# A nanobody against an Actinoalloteichus phosphopantetheine-binding protein

The binder covered a largely helical surface of the target, a phosphopantetheine-binding protein from Actinoalloteichus, where leucines and valines lay among acidic side chains. All structures and effects on binding here were computed, not measured.

Target sequence: MNHDHDHLENTLRDVLVSTLELGVPRDTVPARGLLDTLGLDSVSCVRFLLAVEREFDIEIGDEDLTPQLVDDLAVLADYVRARTSTANTG

Starting nanobody, numbered sequentially rather than by an antibody scheme: QVQLAESGGGLVQAGGSLRLSCAASGRIDGFLRMGWFRQAPGKERDFVAGIIILKGTTYYADSVKGRFTITRDNYKNTLYLQMDSLKPEDTAVYYCKGYTFQTSRREWVDVWGQGTLVTVSS

Here is the predicted structure of the unmutated complex.
């Protein structure tokens, strides 16, 4: 497992917990099944993704929005990594 | 699921103004984006104006820039389209759209209103 990837997932956990004011330790946030485990609604999902955009200075295009992007931290981390190595040149 | 309902359409002379409203049955800040589209008879539905609800960033089709203004009111959960300097080519059914993640279905979806007819006579 890539250590940079584990760090990024934990940063995403911090963004999630802080942005949505969940009141739980980040280590209770699973890598997958976020929707069911945390009971997220549409407002929470939108706020989370926009907070990720702000945290990493990226734009998430509508063509890239998949169900997994809000439900799976590994998927989101991969997406952010791909964008932070190229997207900041624009 | 939040439902959208347009109002404010009607018949207006060229050069006139109309304000369209899109009332949501729930919170509009659950939409990543909202916008207005229009469909003239026999044509495809075309983008008119859009907004990123939480950021306030707005976008316009070239054909309406400077004439149309999109705004939102988060307290009333309503999206507006102010249409000024109307032309006969603006005649269309105008649709409100919201783009959101529907958690019960686990899908990113478009939510559309029923449409409101705008007729601009010369």
């Amino acid at each position: 497992m890539n250590h940079d990837h584990d760090h990024l997932e934990n940063t995403l956990r911090d963004v999630l917990v802080s942005t949505l004011e969940l009141g739980v330790p980040r280590d209770t946030v699973p890598a997958r099944g976020l929707l069911d485990t945390l009971g997220l609604d549409s407002v929470s999902c939108v706020r989370f993704l926009l907070a990720v955009e702000r945290e990493f200075d990226i734009e998430i295009g509508d063509e890239d929005l998949t169900p997994q992007l809000v439900d799976d931290l590994a998927v989101l981390a991969d997406y952010v990594r791909a964008r932070t190595s190229t997207a900041n040149t624009g | 699921q939040v439902q959208l309902a347009e109002s404010g359409g009607g018949l207006v002379q060229a050069g006139g103004s109309l304000r369209l409203s899109c009332a949501a049955s729930g919170r509009i800040d659950g939409f990543l984006r909202m916008g207005w589209f229009r469909q003239a008879p026999g044509k495809e539905r075309d983008f008119v104006a859009g907004i990123i609800i939480l950021k306030g960033t707005t976008y316009y089709a070239d054909s309406v820039k400077g004439r149309f203004t999109i705004t939102r009111d988060n307290y009333k959960n309503t999206l507006y389209l102010q249409m000024d300097s109307l032309k006969p080519e603006d005649t269309a059914v105008y649709y409100c759209k919201g783009y959101t993640f529907q958690t019960s279905r686990r899908e990113w979806v478009d939510v559309w209103g029923q449409g409101t007819l705008v007729t601009v006579s010369s």

Initially, the binder's Leu32, Phe101 and Trp108 rested on nonpolar target residues, while its Arg33, Lys55 and Arg106 paired with acidic ones. Each candidate was made from the running best and compared with it.

## The CDR3 contacts

When W108Y was introduced into the starting design, predicted binding was greatly weakened. The binder's Trp108 had lain against target Leu49, Leu65 and Thr66, hydrogen bonding to the Thr66 backbone. The candidate could not be placed reliably; tyrosine's smaller ring may have covered this patch less well.

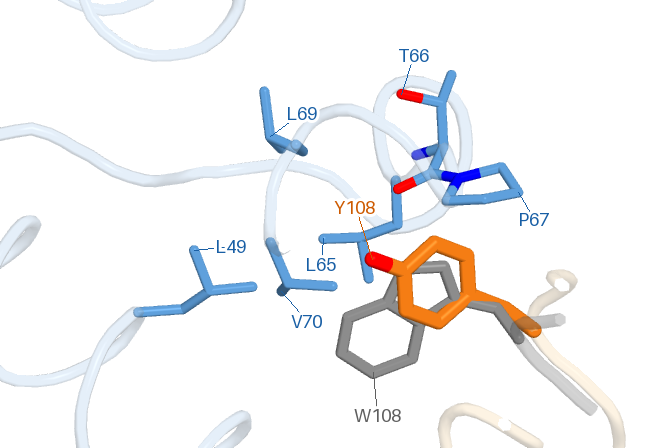
W108Y overlaid on the earlier pose near target Leu49, Leu65 and Thr66, with the old side chain gray, the new one orange and target residues blue. In every panel, a dashed line is a polar contact in that particular model; the discussion ignores those that don't recur across predictions.

T103H, within the binding region, strongly disfavored modelled binding. The binder's Thr103 had sat against target Asp41, and histidine left the pose uncertain, perhaps because its ring needed more room.

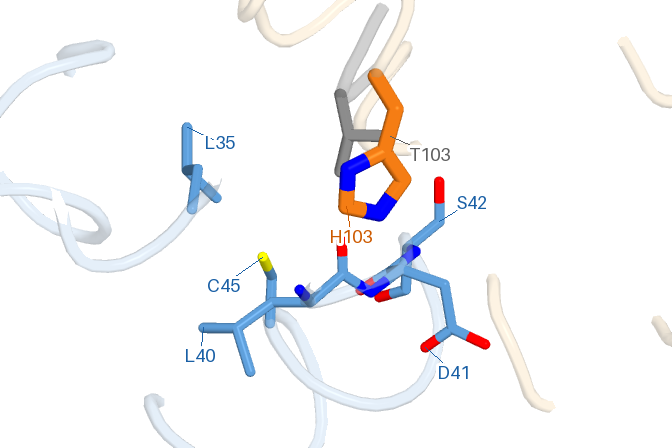
T103H overlaid on the earlier pose near target Leu40, Asp41 and Ser42.

With T103R, the binder's expected affinity fell steeply. Arginine might have paired with target Asp41, but no dependable pose emerged. Both substitutions suggested that this spot suited a compact side chain.

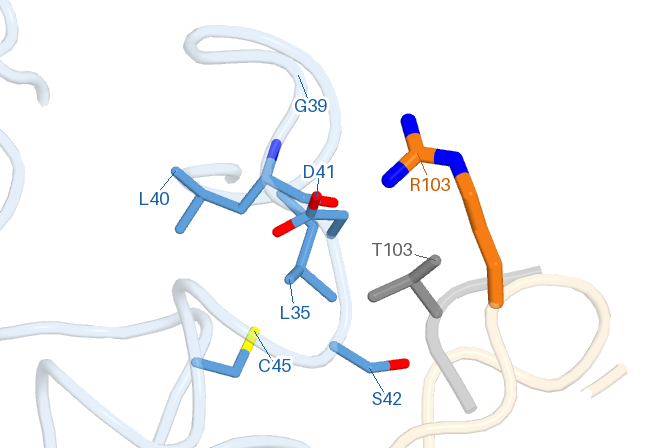
T103R overlaid on the earlier pose near target Leu40, Asp41 and Ser42.

## CDR1, CDR2 and their neighbors

Introducing G30A+L32F+L54E gave tighter predicted binding, and this candidate became the running best. The binder's Phe32 kept leucine's contacts with target Val46 and Leu50 and also reached Leu49, Glu53, Ile60 and Leu65. Binder Glu54 gave up leucine's contact with target Arg47 but formed a salt bridge with target Arg54, while binder Ala30, like glycine, only grazed the surface. The binder's Arg33 switched from target Asp62 to Glu53, and its Tyr59 gained a hydrogen bond to target Glu59. No single change could be credited.

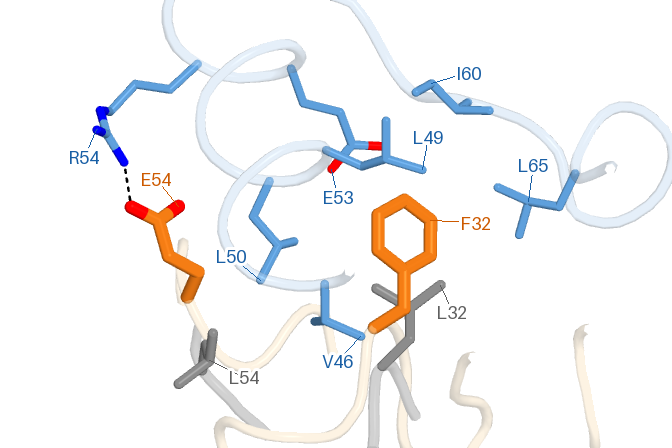
L32F and L54E with target Val46, Leu49, Leu50, Glu53 and Arg54.

Per the model, binding after F32N+R33Y+Y99L moved sharply downward, with no trustworthy pose. The binder lost Phe32's nonpolar ring, Arg33's charge opposite target Glu53 and the Tyr99 ring beside target Leu65; any of these could have mattered.

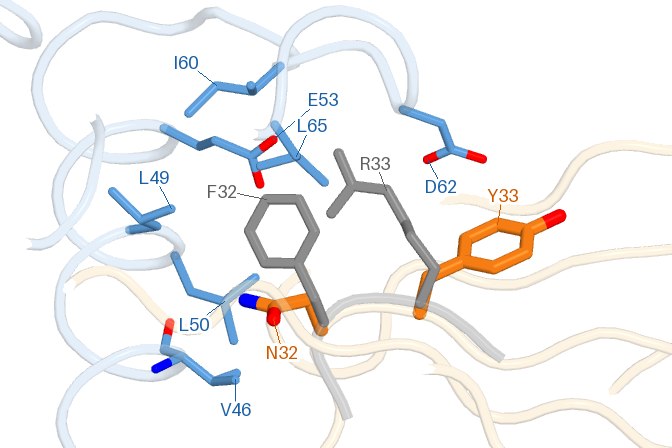
F32N and R33Y overlaid on the earlier pose near target Leu50, Glu53 and Ile60.

The I53V+Q102D variant was predicted to bind better and became the running best. Binder position 53 made no lasting contact before or after, and binder Asp102 merely brushed target Ser42. Elsewhere, the binder's Arg27 regained an earlier contact with target Val43, and its Lys55 hydrogen bonded to the target's Ile58 backbone, so the benefit may have been indirect.

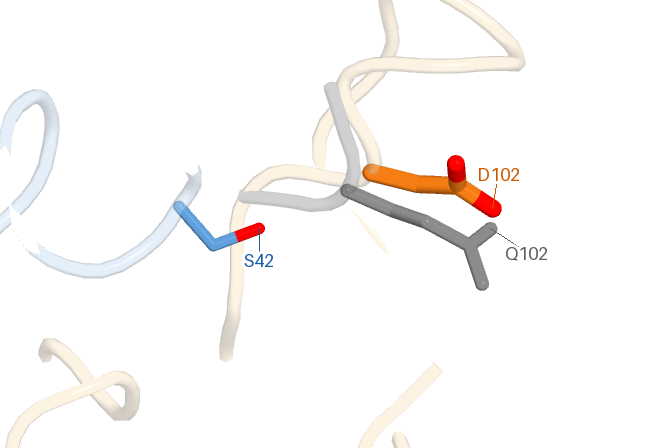
Q102D beside target Ser42.

When F31E+F32T+R106V was introduced, computed binding was much weakened and the pose became unreliable. The changes put a negative charge near target Val46, removed the binder's Phe32 ring and deleted the salt bridge from its Arg106 to target Asp36. Their effects could not be separated.

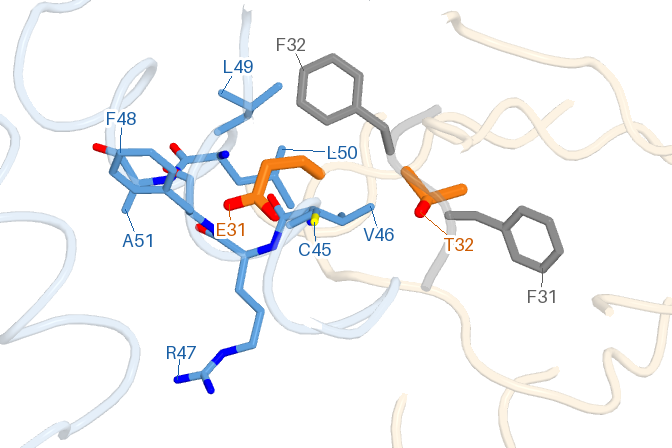
F32T and F31E overlaid on the earlier pose near target Val46, Leu49 and Leu50.

R33V heavily disfavored predicted binding. The binder's Arg33 had formed a salt bridge with target Glu53 and a hydrogen bond to the target's Ile60 backbone. Valine could supply neither, which probably explained why no convincing pose was found.

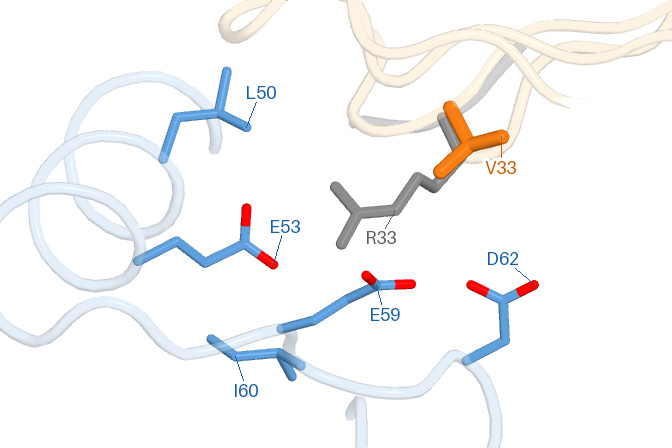
R33V overlaid on the earlier pose near target Glu53, Ile60 and Asp62.

With D102Q, expected affinity held about steady, and the running best kept Asp102. Both side chains only skimmed target Ser42. This reversal suggested that the earlier gain owed more to I53V than to the added charge.

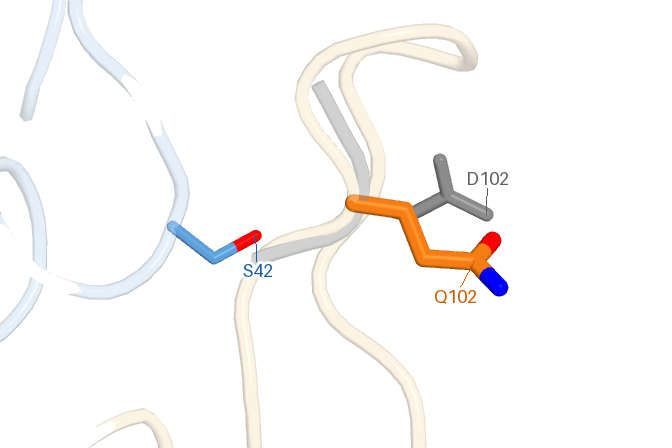
D102Q beside target Ser42.

Introducing F32L gave roughly steady modelled binding, and Phe32 was retained. Leucine reached only target Val46 and Leu50, but the binder's Arg33 returned to target Asp62 and its Lys55 paired with target Glu53. These alternative salt bridges may have offset the smaller nonpolar contact.

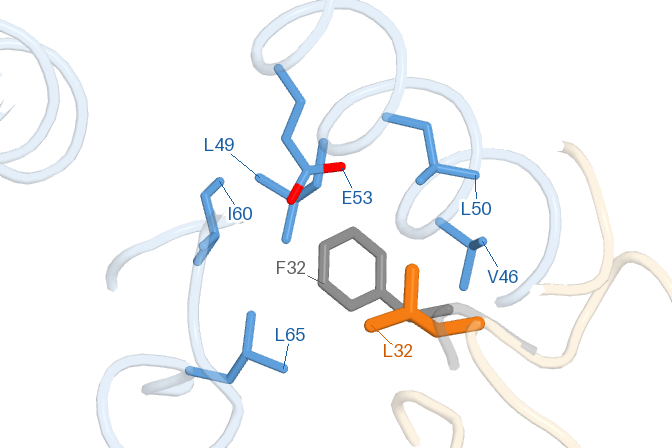
F32L with target Val46, Leu49, Leu50 and Leu65.

## The central patch and its rim

Per the model, binding after A30G+D102Q+W108F moved far downward. Binder positions 30 and 102 remained marginal contacts. Binder Phe108 still met target Leu65 and Thr66, but lacked tryptophan's backbone hydrogen bond and its reach to Val46, Leu49 and Val70. The binder's Arg33 also lost its salt bridge. W108F was the likeliest cause, though it was not tested alone.

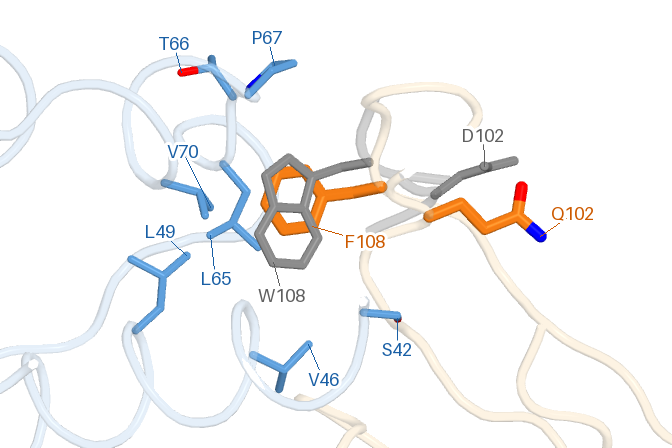
W108F and D102Q with target Ser42, Leu49, Leu65 and Thr66.

The R27E+F31I+R106N variant was predicted to bind worse. Binder Glu27 lost arginine's contact with target Val43, and binder Ile31, like phenylalanine, hardly met Val46. Binder Asn106 only grazed target Leu35 and Pro67, without arginine's salt bridge to Asp36. New contacts from the binder's Asp29 and Ala30 to target Val43 apparently did not compensate.

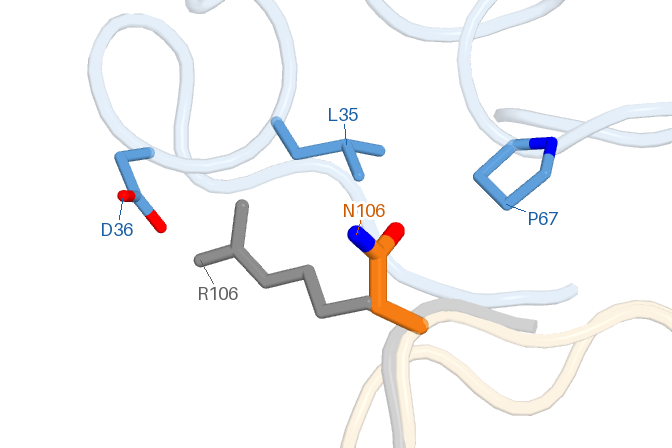
R106N with target Leu35, Asp36 and Pro67.

When F31Y was introduced, predicted binding was severely weakened, leaving no reliable pose. The binder's Phe31 had scarcely reached target Val46, so the contacts did not explain why one added hydroxyl cost so much.

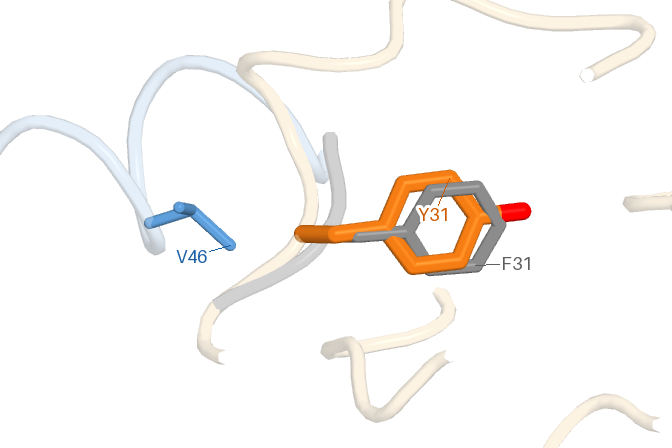
F31Y overlaid on the earlier pose near target Val46.

## The Glu59 and Asp62 edge

I52L+Y59L strongly disfavored computed binding. The binder's Ile52 had rested against target Glu59 and its Tyr59 had hydrogen bonded to it; neither leucine held a contact. The binder's Phe32 also lost contacts and its Arg33 lost the salt bridge, suggesting that this edge helped seat the neighboring loop.

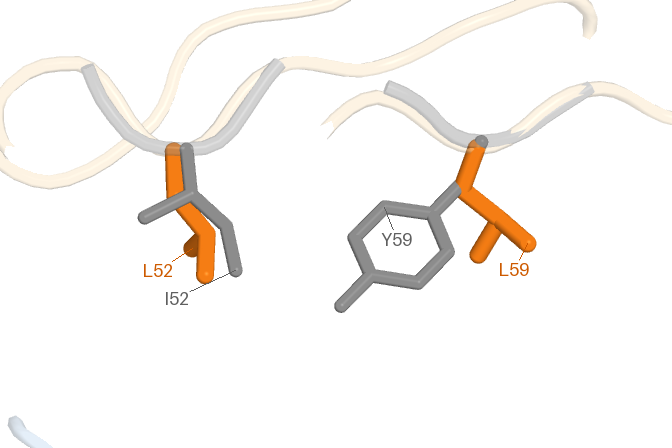
I52L and Y59L, with the old binder overlaid on the new pose and no target residue near enough to draw.

With A30D+R33I+Y99Q, expected affinity fell sharply and the pose was unresolved. The binder gained an acid near target Val43 and lost Tyr99's ring and hydrogen bond at target Asp62. Given the R33V result, losing Arg33 might have been enough.

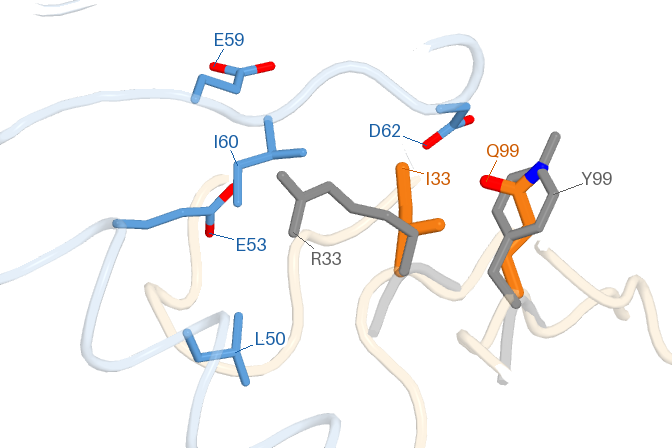
R33I and Y99Q overlaid on the earlier pose near target Glu53, Ile60 and Asp62.

Introducing A30D+Y59F+R106G gave much looser predicted binding, without a credible pose. The binder lost the hydroxyl that bonded to target Glu59 and the arginine that paired with target Asp36, while gaining an acid beside nonpolar residues. Each was a plausible cost.

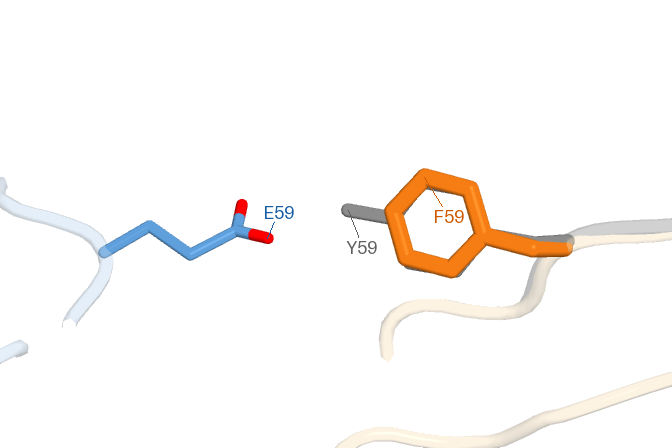
Y59F overlaid on the earlier pose near target Glu59.

Per the model, binding after Y99I moved far upward, making this candidate the running best. The binder's Ile99 still lay against target Asp62, without tyrosine's hydrogen bond. A compact, branched side chain may have fitted better, but the contacts alone did not account for the gain. Leucine and glutamine had been tried here only alongside the loss of Arg33, so they offered no fair comparison.

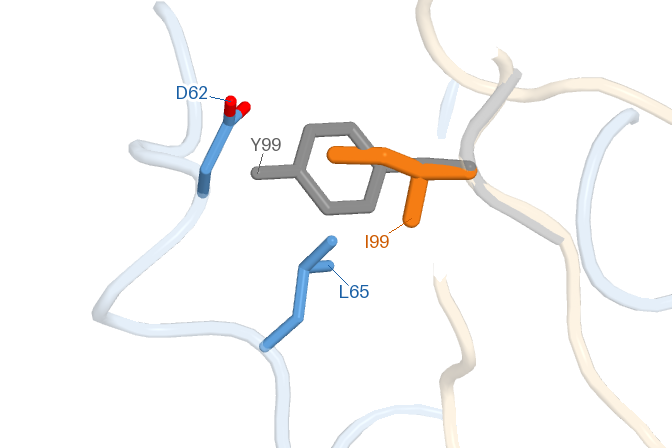
Y99I with target Asp62 and Leu65.

## Across the CDR2 and CDR3 contacts

The Y59R+R106N+W108Y variant was predicted to bind far worse. Binder Arg59 replaced a hydrogen bond to target Glu59 with a salt bridge, but binder Asn106 lost the pairing with target Asp36. Binder Tyr108 kept the hydrogen bond to the target's Thr66 backbone while losing Val46. Together with W108Y alone, this suggested that the bond could not substitute for tryptophan's breadth.

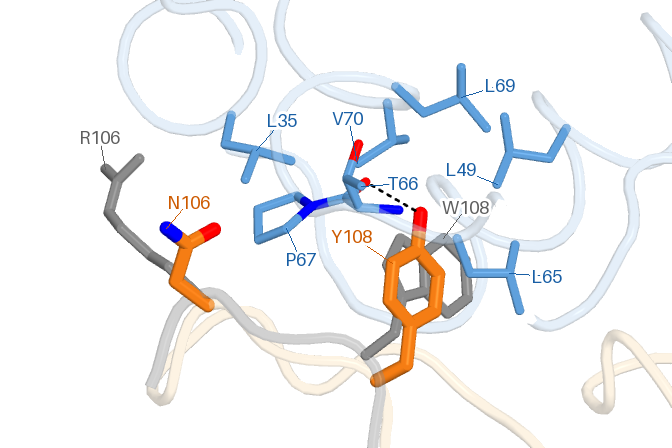
W108Y and R106N with target Leu35, Leu49, Leu65 and Thr66.

When A30S+Y59N+T103R was introduced, modelled binding was greatly weakened and the binder could not be placed with confidence. Serine altered a marginal contact, and asparagine was perhaps too short to reach target Glu59. T103R, beside target Asp41, had already been very costly alone.

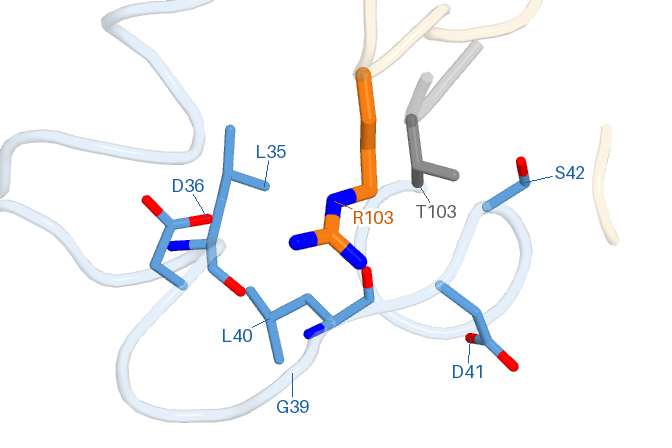
T103R overlaid on the earlier pose near target Leu40, Asp41 and Ser42.

## The interface as a whole

The best design carried G30A+L32F+I53V+L54E+Y99I+Q102D. It had a confidently modelled interface and was predicted to bind far better than the start.

Final sequence: QVQLAESGGGLVQAGGSLRLSCAASGRIDAFFRMGWFRQAPGKERDFVAGIIVEKGTTYYADSVKGRFTITRDNYKNTLYLQMDSLKPEDTAVYYCKGITFDTSRREWVDVWGQGTLVTVSS

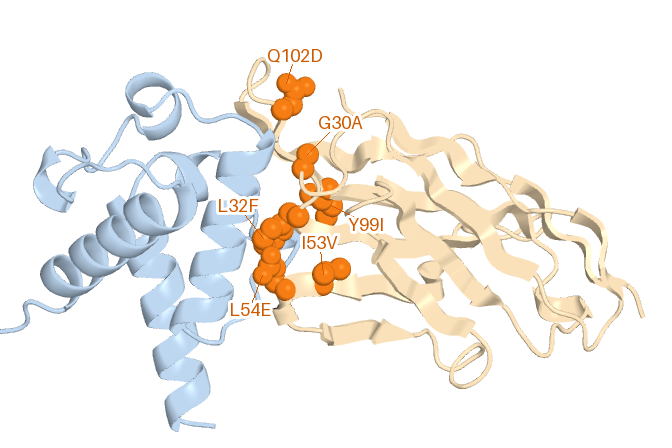
The final complex, with the target pale blue, the binder pale orange and side chains that differ from the start as orange spheres.

The predictions favored broad nonpolar cover of the target's Val46, Leu49, Leu50 and Leu65, using tryptophan at binder position 108 and phenylalanine or leucine at 32. The binder's Phe101 covered target Leu35, Cys45, Pro67 and Val70, but was never varied.

Around that core, they favored binder Arg33 facing target Glu53 or Asp62, a compact Thr103 against target Asp41, and isoleucine over tyrosine at 99. With evidence only from combined changes, they also favored binder Arg106 at target Asp36, Glu54 at target Arg54, and Ile52 and Tyr59 at target Glu59. Binder position 102 accepted either aspartate or glutamine.

The predictions argued against a smaller ring at binder position 108, bulk at 103, loss of arginine at 33 and tyrosine at 31. They also gave no support for adding or removing polar contacts by rule: a candidate with a new salt bridge fared far worse, while one that gave up a hydrogen bond fared far better.